# Mutations in a helical minibinder against a bacterial PAAR repeat-containing protein

The surface that the binder covered on its target, a bacterial PAAR repeat-containing protein, was built from loops. It combined exposed tryptophan, tyrosine and phenylalanine rings with a glycine-rich stretch of backbone, several acidic side chains and both ends of the chain. Nothing was measured in a laboratory: all structures were predicted, and each effect was judged from the modelled interface.

Target sequence: MRAHIYEGDHTTARGTVADGIDGVGYNGRRMGYIGAPVTCPACGTTGRIGKNGERFEQDWYGKVPALEDDLCLCACNPKPRLLASQHEWTVD

Starting minibinder, 93 residues: DAEEILRLVNRVIRLARAKGLRDFLRDAESVIAFFLAIQGDSSGERSFEHLRRRLPNRRVRARAEELHARGASPMELARRLLEFMIREVERAQ

Predicted complex (target, then binder):
């Protein structure tokens, strides 16, 4: 089970997901998506969410939802992982 | 409300995982996304259009179409569809 990621969620390197899917969200925060920008203070670059592991290749409004433990594709090595702020909404 | 939807979804997922029923897992994921999208879609038509194309199980898809055609609200559609899915998973071999 992997939680959905939302705009404002952090990475293991104290980064922050900076965008979400318009019209899809919960409690005022949009759902994060593959390719969304992620700020990263550890390396000072802006990364993008990259897939980590399998998932259904379904999109919503043209964007694929990001999941817990997806990668922040910034200049860091190893790449930081996304940390979910909630574990109520999870998918297989 | 959201708490009830969450309980129903988690029950579908738990039962479908125990039986290895991948189509029901994909159906459940689509209903989650539908529920999360209806907050930004006052009529529910855009959200339903996306939902109906993302339900691999034909019986689940038919039930969703029936509920929509009868005028169910987006929230009631999500709830009733999940209840139907629980029954279908419980009956599945």
């Amino acid at each position: 089970m992997r939680a959905h990621i939302y705009e404002g969620d952090h990475t293991t390197a104290r980064g922050t997901v900076a965008d979400g899917i318009d019209g899809v969200g919960y409690n005022g925060r949009r759902m994060g998506y593959i390719g969304a920008p992620v700020t990263c203070p550890a390396c000072g670059t802006t990364g993008r969410i990259g897939k980590n592991g399998e998932r259904f290749e379904q999109d919503w409004y043209g964007k694929v939802p990001a999941l817990e433990d997806d990668l922040c594709l910034c200049a860091c090595n190893p790449k930081p992982r996304l940390l979910a702020s909630q574990h109520e909404w999870t998918v297989d | 409300d959201a708490e009830e939807i969450l309980r129903l979804v988690n029950r579908v997922i738990r039962l479908a995982r125990a039986k290895g029923l991948r189509d029901f897992l994909r159906d459940a994921e689509s209903v989650i996304a539908f529920f999360l999208a209806i907050q930004g879609d006052s009529s529910g038509e855009r959200s339903f259009e996306h939902l109906r194309r993302r339900l691999p199980n034909r019986r689940v898809r038919a039930r969703a179409e029936e509920l929509h055609a009868r005028g169910a609200s987006p929230m009631e559609l999500a709830r009733r569809l999940l209840e139907f899915m629980i029954r279908e998973v419980e009956r599945a071999q």

The binder laid its second helix across this surface, with further contacts from its first and third helices. Each design was made from the best one so far, called the incumbent, and ranked against it.

## E29P

The first mutation put proline in place of binder Glu29, which lay in helix 2 against target Phe56 and Val91. Computed binding went down sharply, and the starting design remained the incumbent. The variant could not be placed reliably on the target. Proline lacks the amide hydrogen needed for helical hydrogen bonding, so it probably distorted the main contact helix.

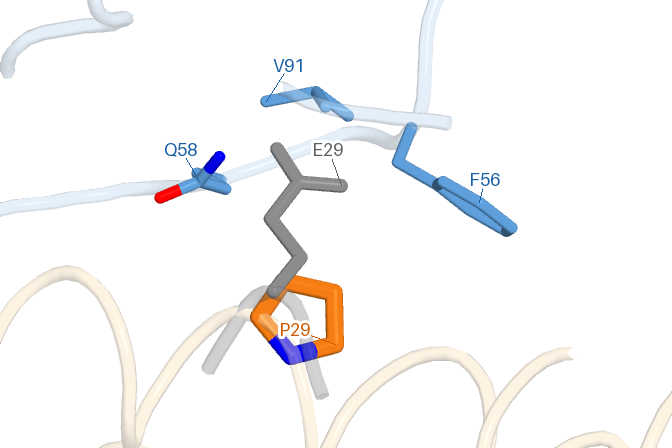
E29P beside target Phe56, Gln58 and Val91, with the old side chain gray, the new one orange and target residues blue. The close-ups each come from a single predicted structure, whose polar contacts are dashed; the discussion ignores those that don't recur across predictions.

## R54V

Binder Arg54, a loop residue that formed a salt bridge with target Asp59 and hydrogen-bonded to its backbone, became valine. Computed binding was essentially unchanged, and the mutation was not kept. Val54 only grazed target Gln58, Asp59 and Trp60. The lost polar contacts apparently contributed little, as is common where water competes for charged groups.

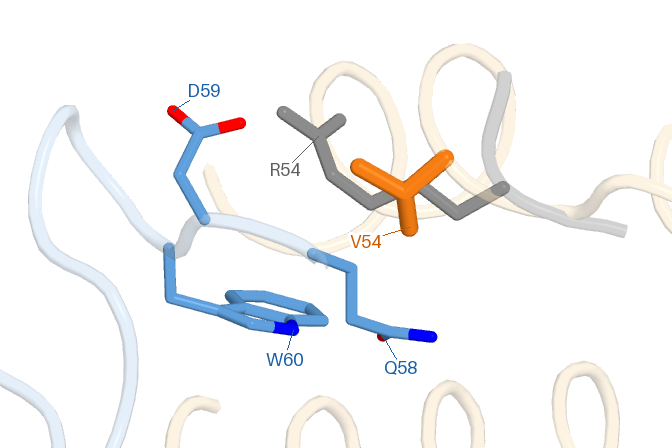
R54V with target Gln58, Asp59 and Trp60.

## A2F

Near the start of helix 1, binder Ala2 rested against target Tyr26. Replacing it with phenylalanine brought a large predicted loss. No dependable binding arrangement emerged, so the cause was uncertain, although the ring may have needed more room than this end of the helix allowed.

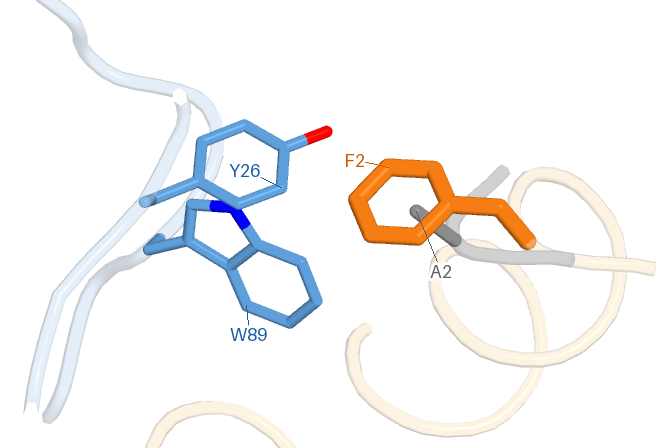
A2F laid onto the earlier design's pose, with target Tyr26 and Trp89.

## H50S

Serine replaced binder His50, whose ring extended from helix 3 to meet target Trp60 and Tyr61. The predicted loss was large, and the binder's position became uncertain. A side chain as short as serine probably could not cover the two aromatic residues as histidine had.

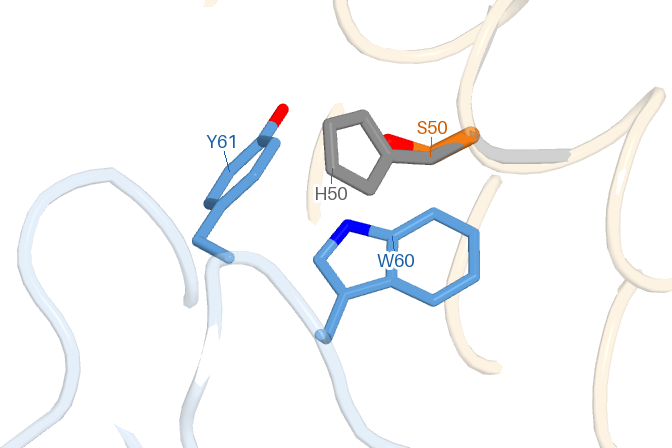
H50S superimposed on the earlier design's pose, with target Trp60 and Tyr61.

## A2V

Binder Ala2, the helix 1 neighbour of target Tyr26, was next changed to valine. Computed binding went down steeply, leaving no trustworthy model of the complex. Together with A2F, this suggested that the starting design tolerated added bulk poorly here, though no specific clash could be identified.

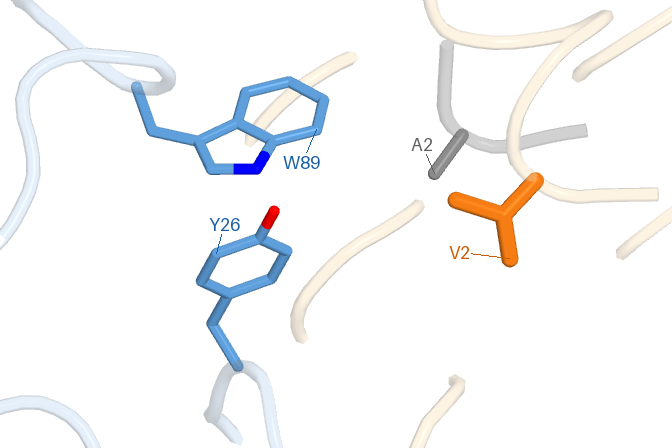
A2V near target Tyr26 and Trp89.

## H50E

This design exchanged binder His50, which lay against target Trp60 and Tyr61, for glutamate. A large predicted loss followed, with no well-defined placement of the binder. Both serine and glutamate removed a flat ring from an aromatic patch, the likeliest shared cause. Repulsion from target Asp59 may have added to the cost of glutamate.

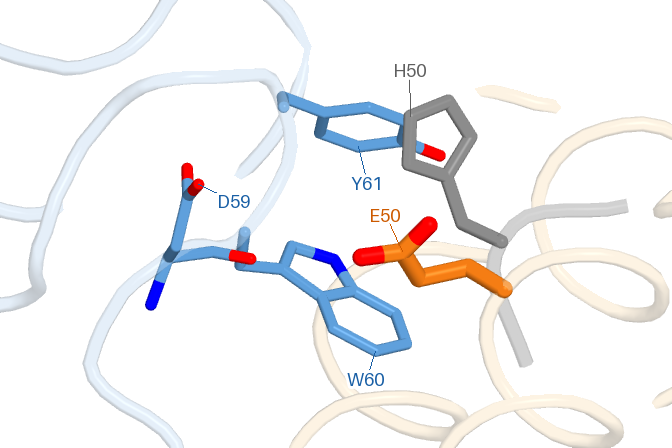
H50E with target Asp59, Trp60 and Tyr61.

## L36T

Binder Leu36 in helix 2 touched target Tyr26 and Trp89 and shared a backbone hydrogen bond with target Gly25. Its mutation to threonine sent computed binding far down. The resulting complex was too uncertain to interpret, but a short, polar, beta-branched residue would be expected both to cover the rings poorly and to weaken the helix.

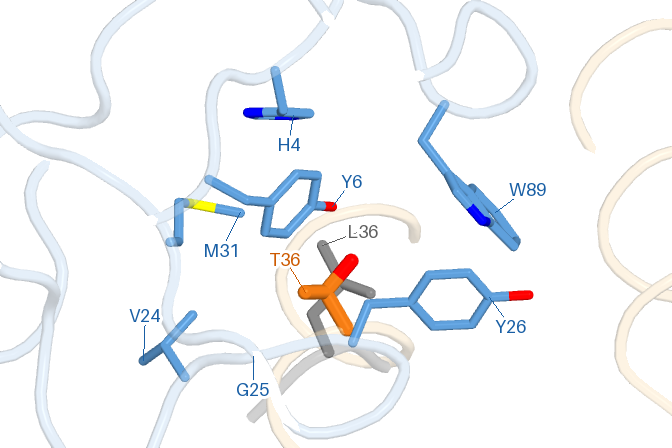
L36T among target His4, Tyr6, Val24, Gly25, Tyr26, Met31 and Trp89.

## I32Q

Glutamine was substituted for binder Ile32, a helix 2 residue in contact with target Trp89. The result was a large predicted loss, and the starting design still stood. No convincing bound arrangement was found, perhaps because this version of the interface could not spare a hydrophobic contact with the tryptophan.

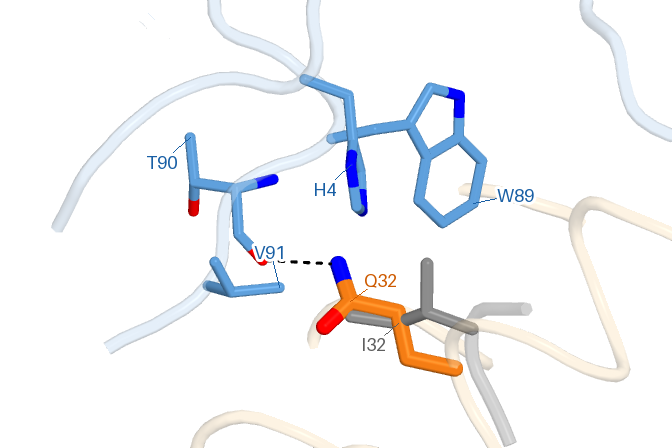
I32Q with target His4, Trp89, Thr90 and Val91.

## A33L

Binder Ala33, in the middle of helix 2, touched only target Trp60 before it was changed to leucine. Computed binding went up markedly, and this design became the incumbent.

Leu33 retained that contact and also reached target Met31 and Pro65, probably filling a hydrophobic recess that a methyl group had left open. Binder His50 gained a hydrogen bond to the backbone of target Tyr61. Meanwhile binder Ala2 parted from target Tyr26, and binder Ser30 lost its hydrogen bond to target Gln58.

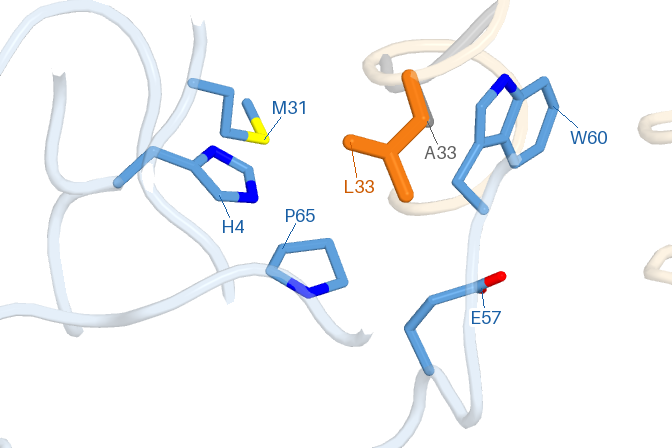
A33L among target His4, Met31, Glu57, Trp60 and Pro65.

## I32Q on the A33L background

With Leu33 in place, binder Ile32 still lay against target Trp89 and was again mutated to glutamine. Computed binding went down, and the incumbent was retained. Gln32 stayed against the tryptophan and hydrogen-bonded to the backbone of target Thr90, but binder Ile5, Ile13 and Leu25 lost their respective contacts with target Trp89, Met1 and Asp92. In this setting, the new bond apparently did not repay the lost packing.

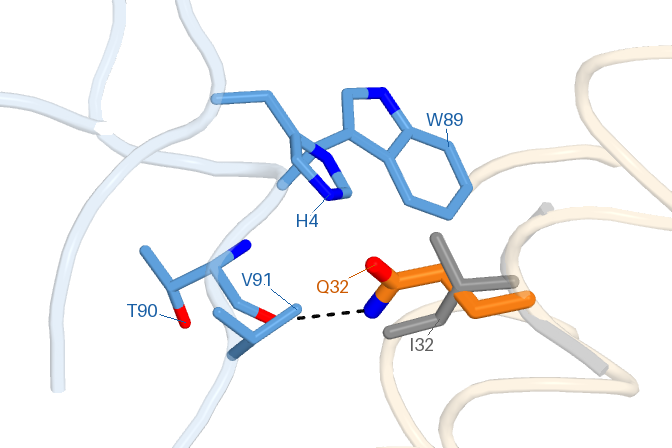
I32Q beside target His4, Trp89, Thr90 and Val91.

## Q39V

Binder Gln39, late in helix 2, had no consistent partner on the target. Changing it to valine left computed binding about level, so glutamine stayed. Val39 merely brushed target Gly25 and Tyr26, probably burying too little surface to matter, while binder Ala2 regained its contact with that tyrosine.

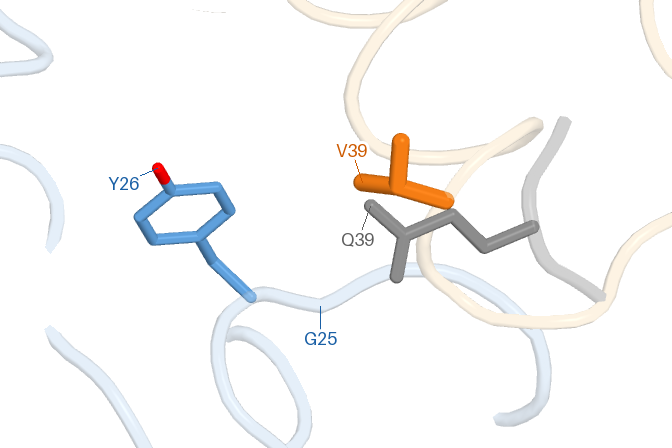
Q39V with target Gly25 and Tyr26.

## A37F

Phenylalanine replaced binder Ala37, which sat in helix 2 against target Trp60 and Tyr61. The design showed a large predicted loss. Phe37 touched both rings and target Val24, but the backbone hydrogen bond between binder Leu36 and target Gly25 disappeared. Binder Phe34 also left target Trp60, and binder Ser47 lost its hydrogen bond to target Tyr61. The added ring seemed to wedge the surfaces apart.

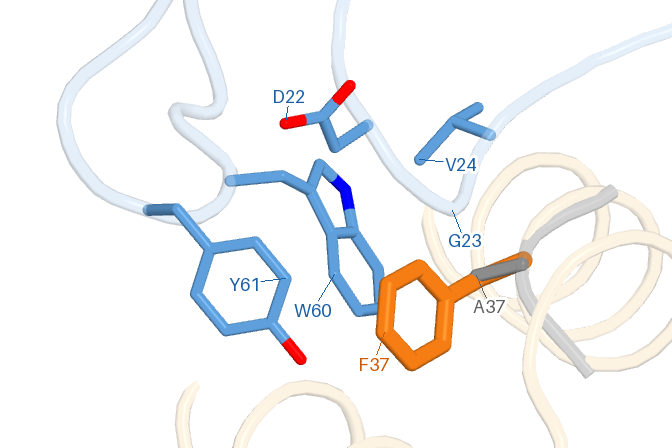
A37F among target Asp22, Gly23, Val24, Trp60 and Tyr61.

## I13K

In helix 1, binder Ile13 leaned on target Met1. Its mutation to lysine gave a predicted gain, making A33L/I13K the incumbent.

Lys13 formed a salt bridge with target Asp92 and hydrogen-bonded to both the side chain and the backbone of target Thr90. Hydrogen bonds also appeared from binder Glu29 to target His4 and from binder Ser30 to target Gln58. A long, positively charged side chain plausibly suited the target's acidic C-terminal segment better than a hydrocarbon did.

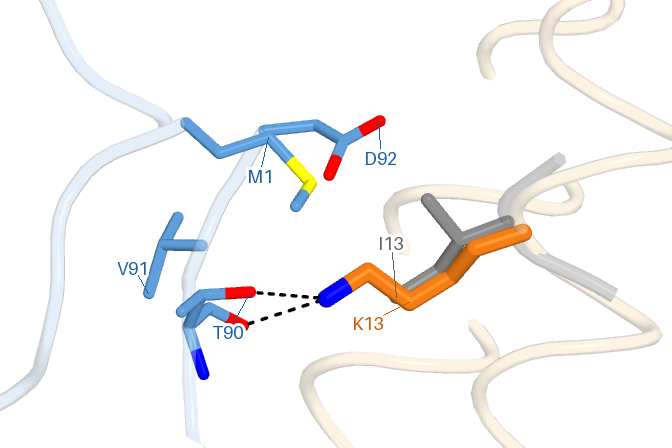
I13K with target Met1, Thr90, Val91 and Asp92.

## A37H

Binder Ala37, still against target Trp60 and Tyr61, was changed to histidine. Computed binding went down substantially. His37 touched both residues and target Val24, and hydrogen-bonded to the tyrosine, yet binder Ile5, Leu25 and Glu29 lost their respective contacts with target Trp89, Phe56 and His4. As with phenylalanine, local contacts came at the expense of others, suggesting that close seating of the helix required a small residue here.

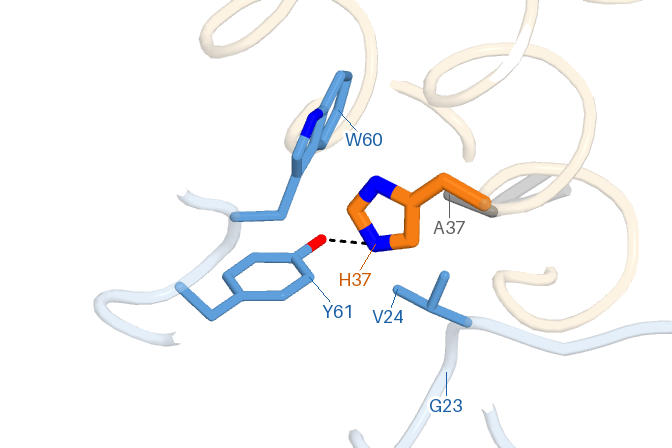
A37H beside target Gly23, Val24, Trp60 and Tyr61.

## R46P

Proline took the place of binder Arg46, which lay along target Tyr61 from helix 3. This produced a predicted loss. Pro46 scarcely reached the tyrosine, and binder Ala37 and Ser47 also lost their contacts with it, although binder Phe35 and Gln39 now met target Tyr26. Removing the long side chain, perhaps with some helix distortion, probably loosened the hold on target Tyr61.

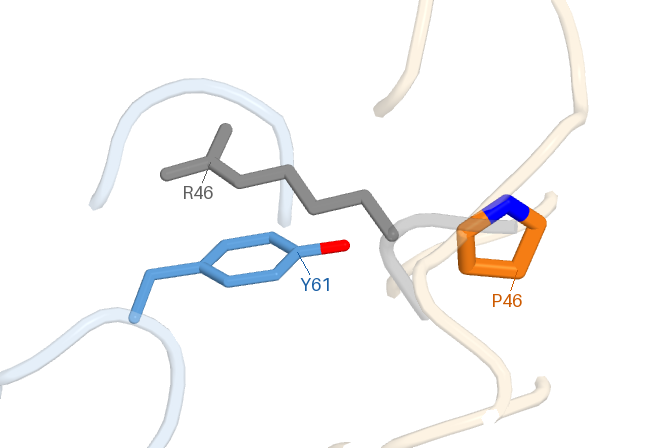
R46P and target Tyr61, with the old binder laid onto the new pose.

## I32Q/S47A

Two mutations came together: binder Ile32, against target Trp89, became glutamine, and binder Ser47, hydrogen-bonded from helix 3 to target Tyr61, became alanine. Computed binding went up, and both were carried into the new incumbent.

Gln32 kept the tryptophan contact and hydrogen-bonded to target His4 and the backbone of target Thr90, whereas Ala47 made only glancing contact with target Trp60 and Tyr61. Binder Lys13 lost its salt bridge and its bond to the threonine side chain. Binder Glu29 gained a bond to the backbone of target Asp92, bringing their negative charges close.

Neither mutation could be credited alone. I32Q had lowered computed binding in both earlier backgrounds, and S47A was never examined separately. The bond to target His4 may have helped, but the difference could have arisen from S47A, from the presence of Lys13 in the binder, or from the combination.

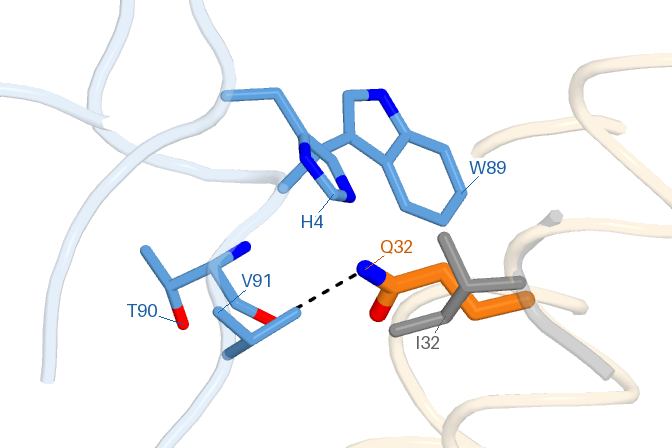
I32Q shown with target His4, Trp89, Thr90 and Val91.

## E29N

Binder Glu29 now touched target Val91 and bonded to the backbone of target Asp92, near its carboxylate. Mutation to asparagine made no appreciable difference to computed binding and was not adopted. Asn29 only skimmed target Phe56, Gln58 and Val91. Relief of charge repulsion may have offset the lost contacts, or neither may have mattered much.

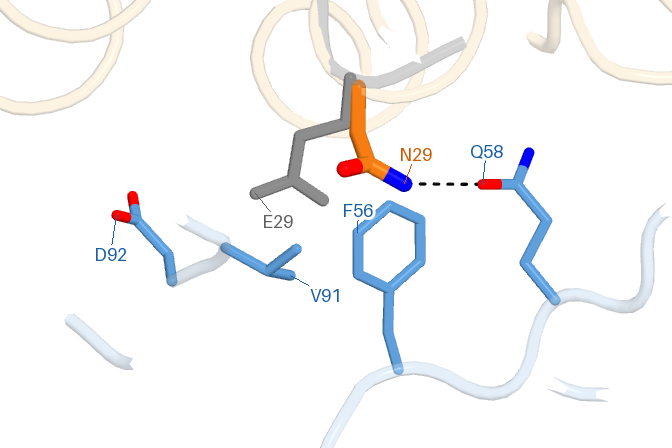
E29N with target Phe56, Gln58, Val91 and Asp92.

## G40F

At the end of helix 2, binder Gly40 lay just within reach of target Gly23, Val24 and Gly25. Introducing phenylalanine led to a predicted loss. The ring pressed against those residues and target Gly28 and Arg30, but binder Ser42 lost its hydrogen bonds to target Gly23 and Tyr61, and binder Gln39 left target Tyr26. The bulk probably displaced the adjoining binder loop.

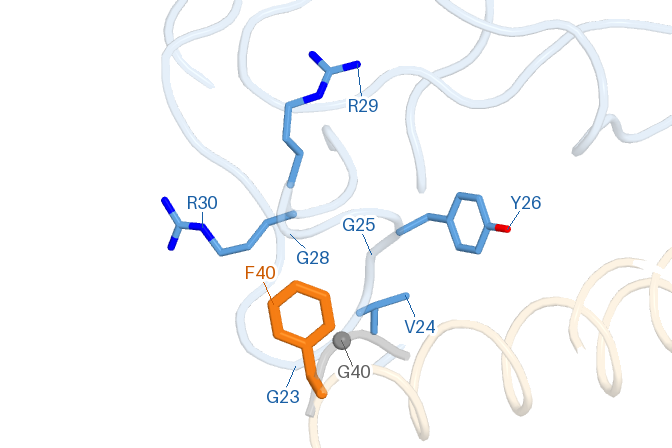
G40F among target Gly23, Val24, Gly25, Tyr26, Gly28, Arg29 and Arg30.

## L36M

Methionine replaced binder Leu36, which contacted target Tyr26 and Trp89 and bonded through its backbone to target Gly25. Computed binding held steady, and the incumbent stayed. Met36 preserved these interactions and also reached target Met31. Set beside L36T, this suggested that the position needed a sizeable, helix-compatible hydrophobic residue, with some freedom of shape.

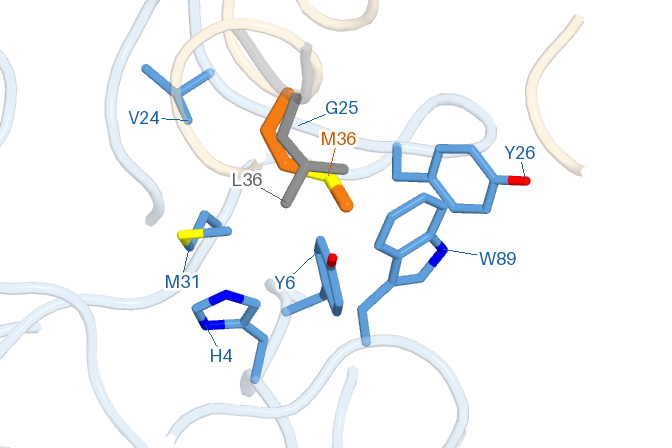
L36M among target His4, Tyr6, Val24, Gly25, Tyr26, Met31 and Trp89.

## The resulting design and the target's preferences

The best design overall carried I13K/I32Q/A33L/S47A. It showed a large predicted gain over the start, and its interface was modelled with confidence.

Final sequence: DAEEILRLVNRVKRLARAKGLRDFLRDAESVQLFFLAIQGDSSGERAFEHLRRRLPNRRVRARAEELHARGASPMELARRLLEFMIREVERAQ

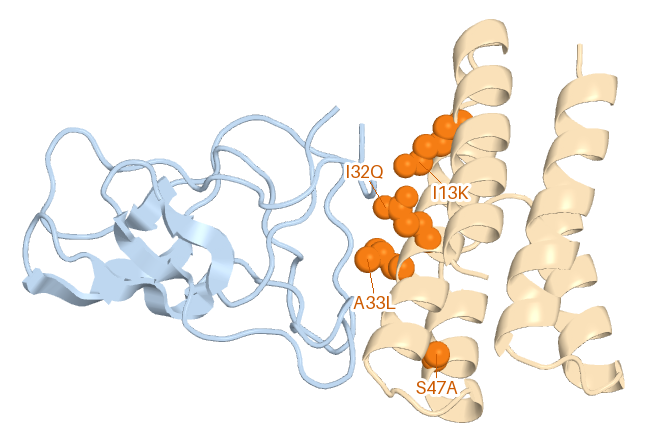
The whole final complex, with the target pale blue, the binder pale orange and side chains that differ from the start as orange spheres.

The predictions favored a hydrophobic face on helix 2 as the centre of the interface. This meant leucine at binder position 33 to reach target Met31, Trp60 and Pro65, and leucine or methionine at position 36 against target Tyr26 and Trp89. On the flanks, they favored binder His50 and Arg46 against target Tyr61, and lysine at binder position 13 beside the target's C-terminal segment. Glutamine at position 32 was favored only in a binder that also had Lys13 and Ala47; otherwise isoleucine ranked higher.

The binder tolerated asparagine at position 29 and valine at 39 or 54 without predicted benefit. The predictions argued against proline at positions 29 and 46, threonine at 36, serine or glutamate at 50, and enlargement of binder Ala2, Ala37 or Gly40. Added bulk was favored where the target appeared to offer a recess, and small residues where the two surfaces already lay close.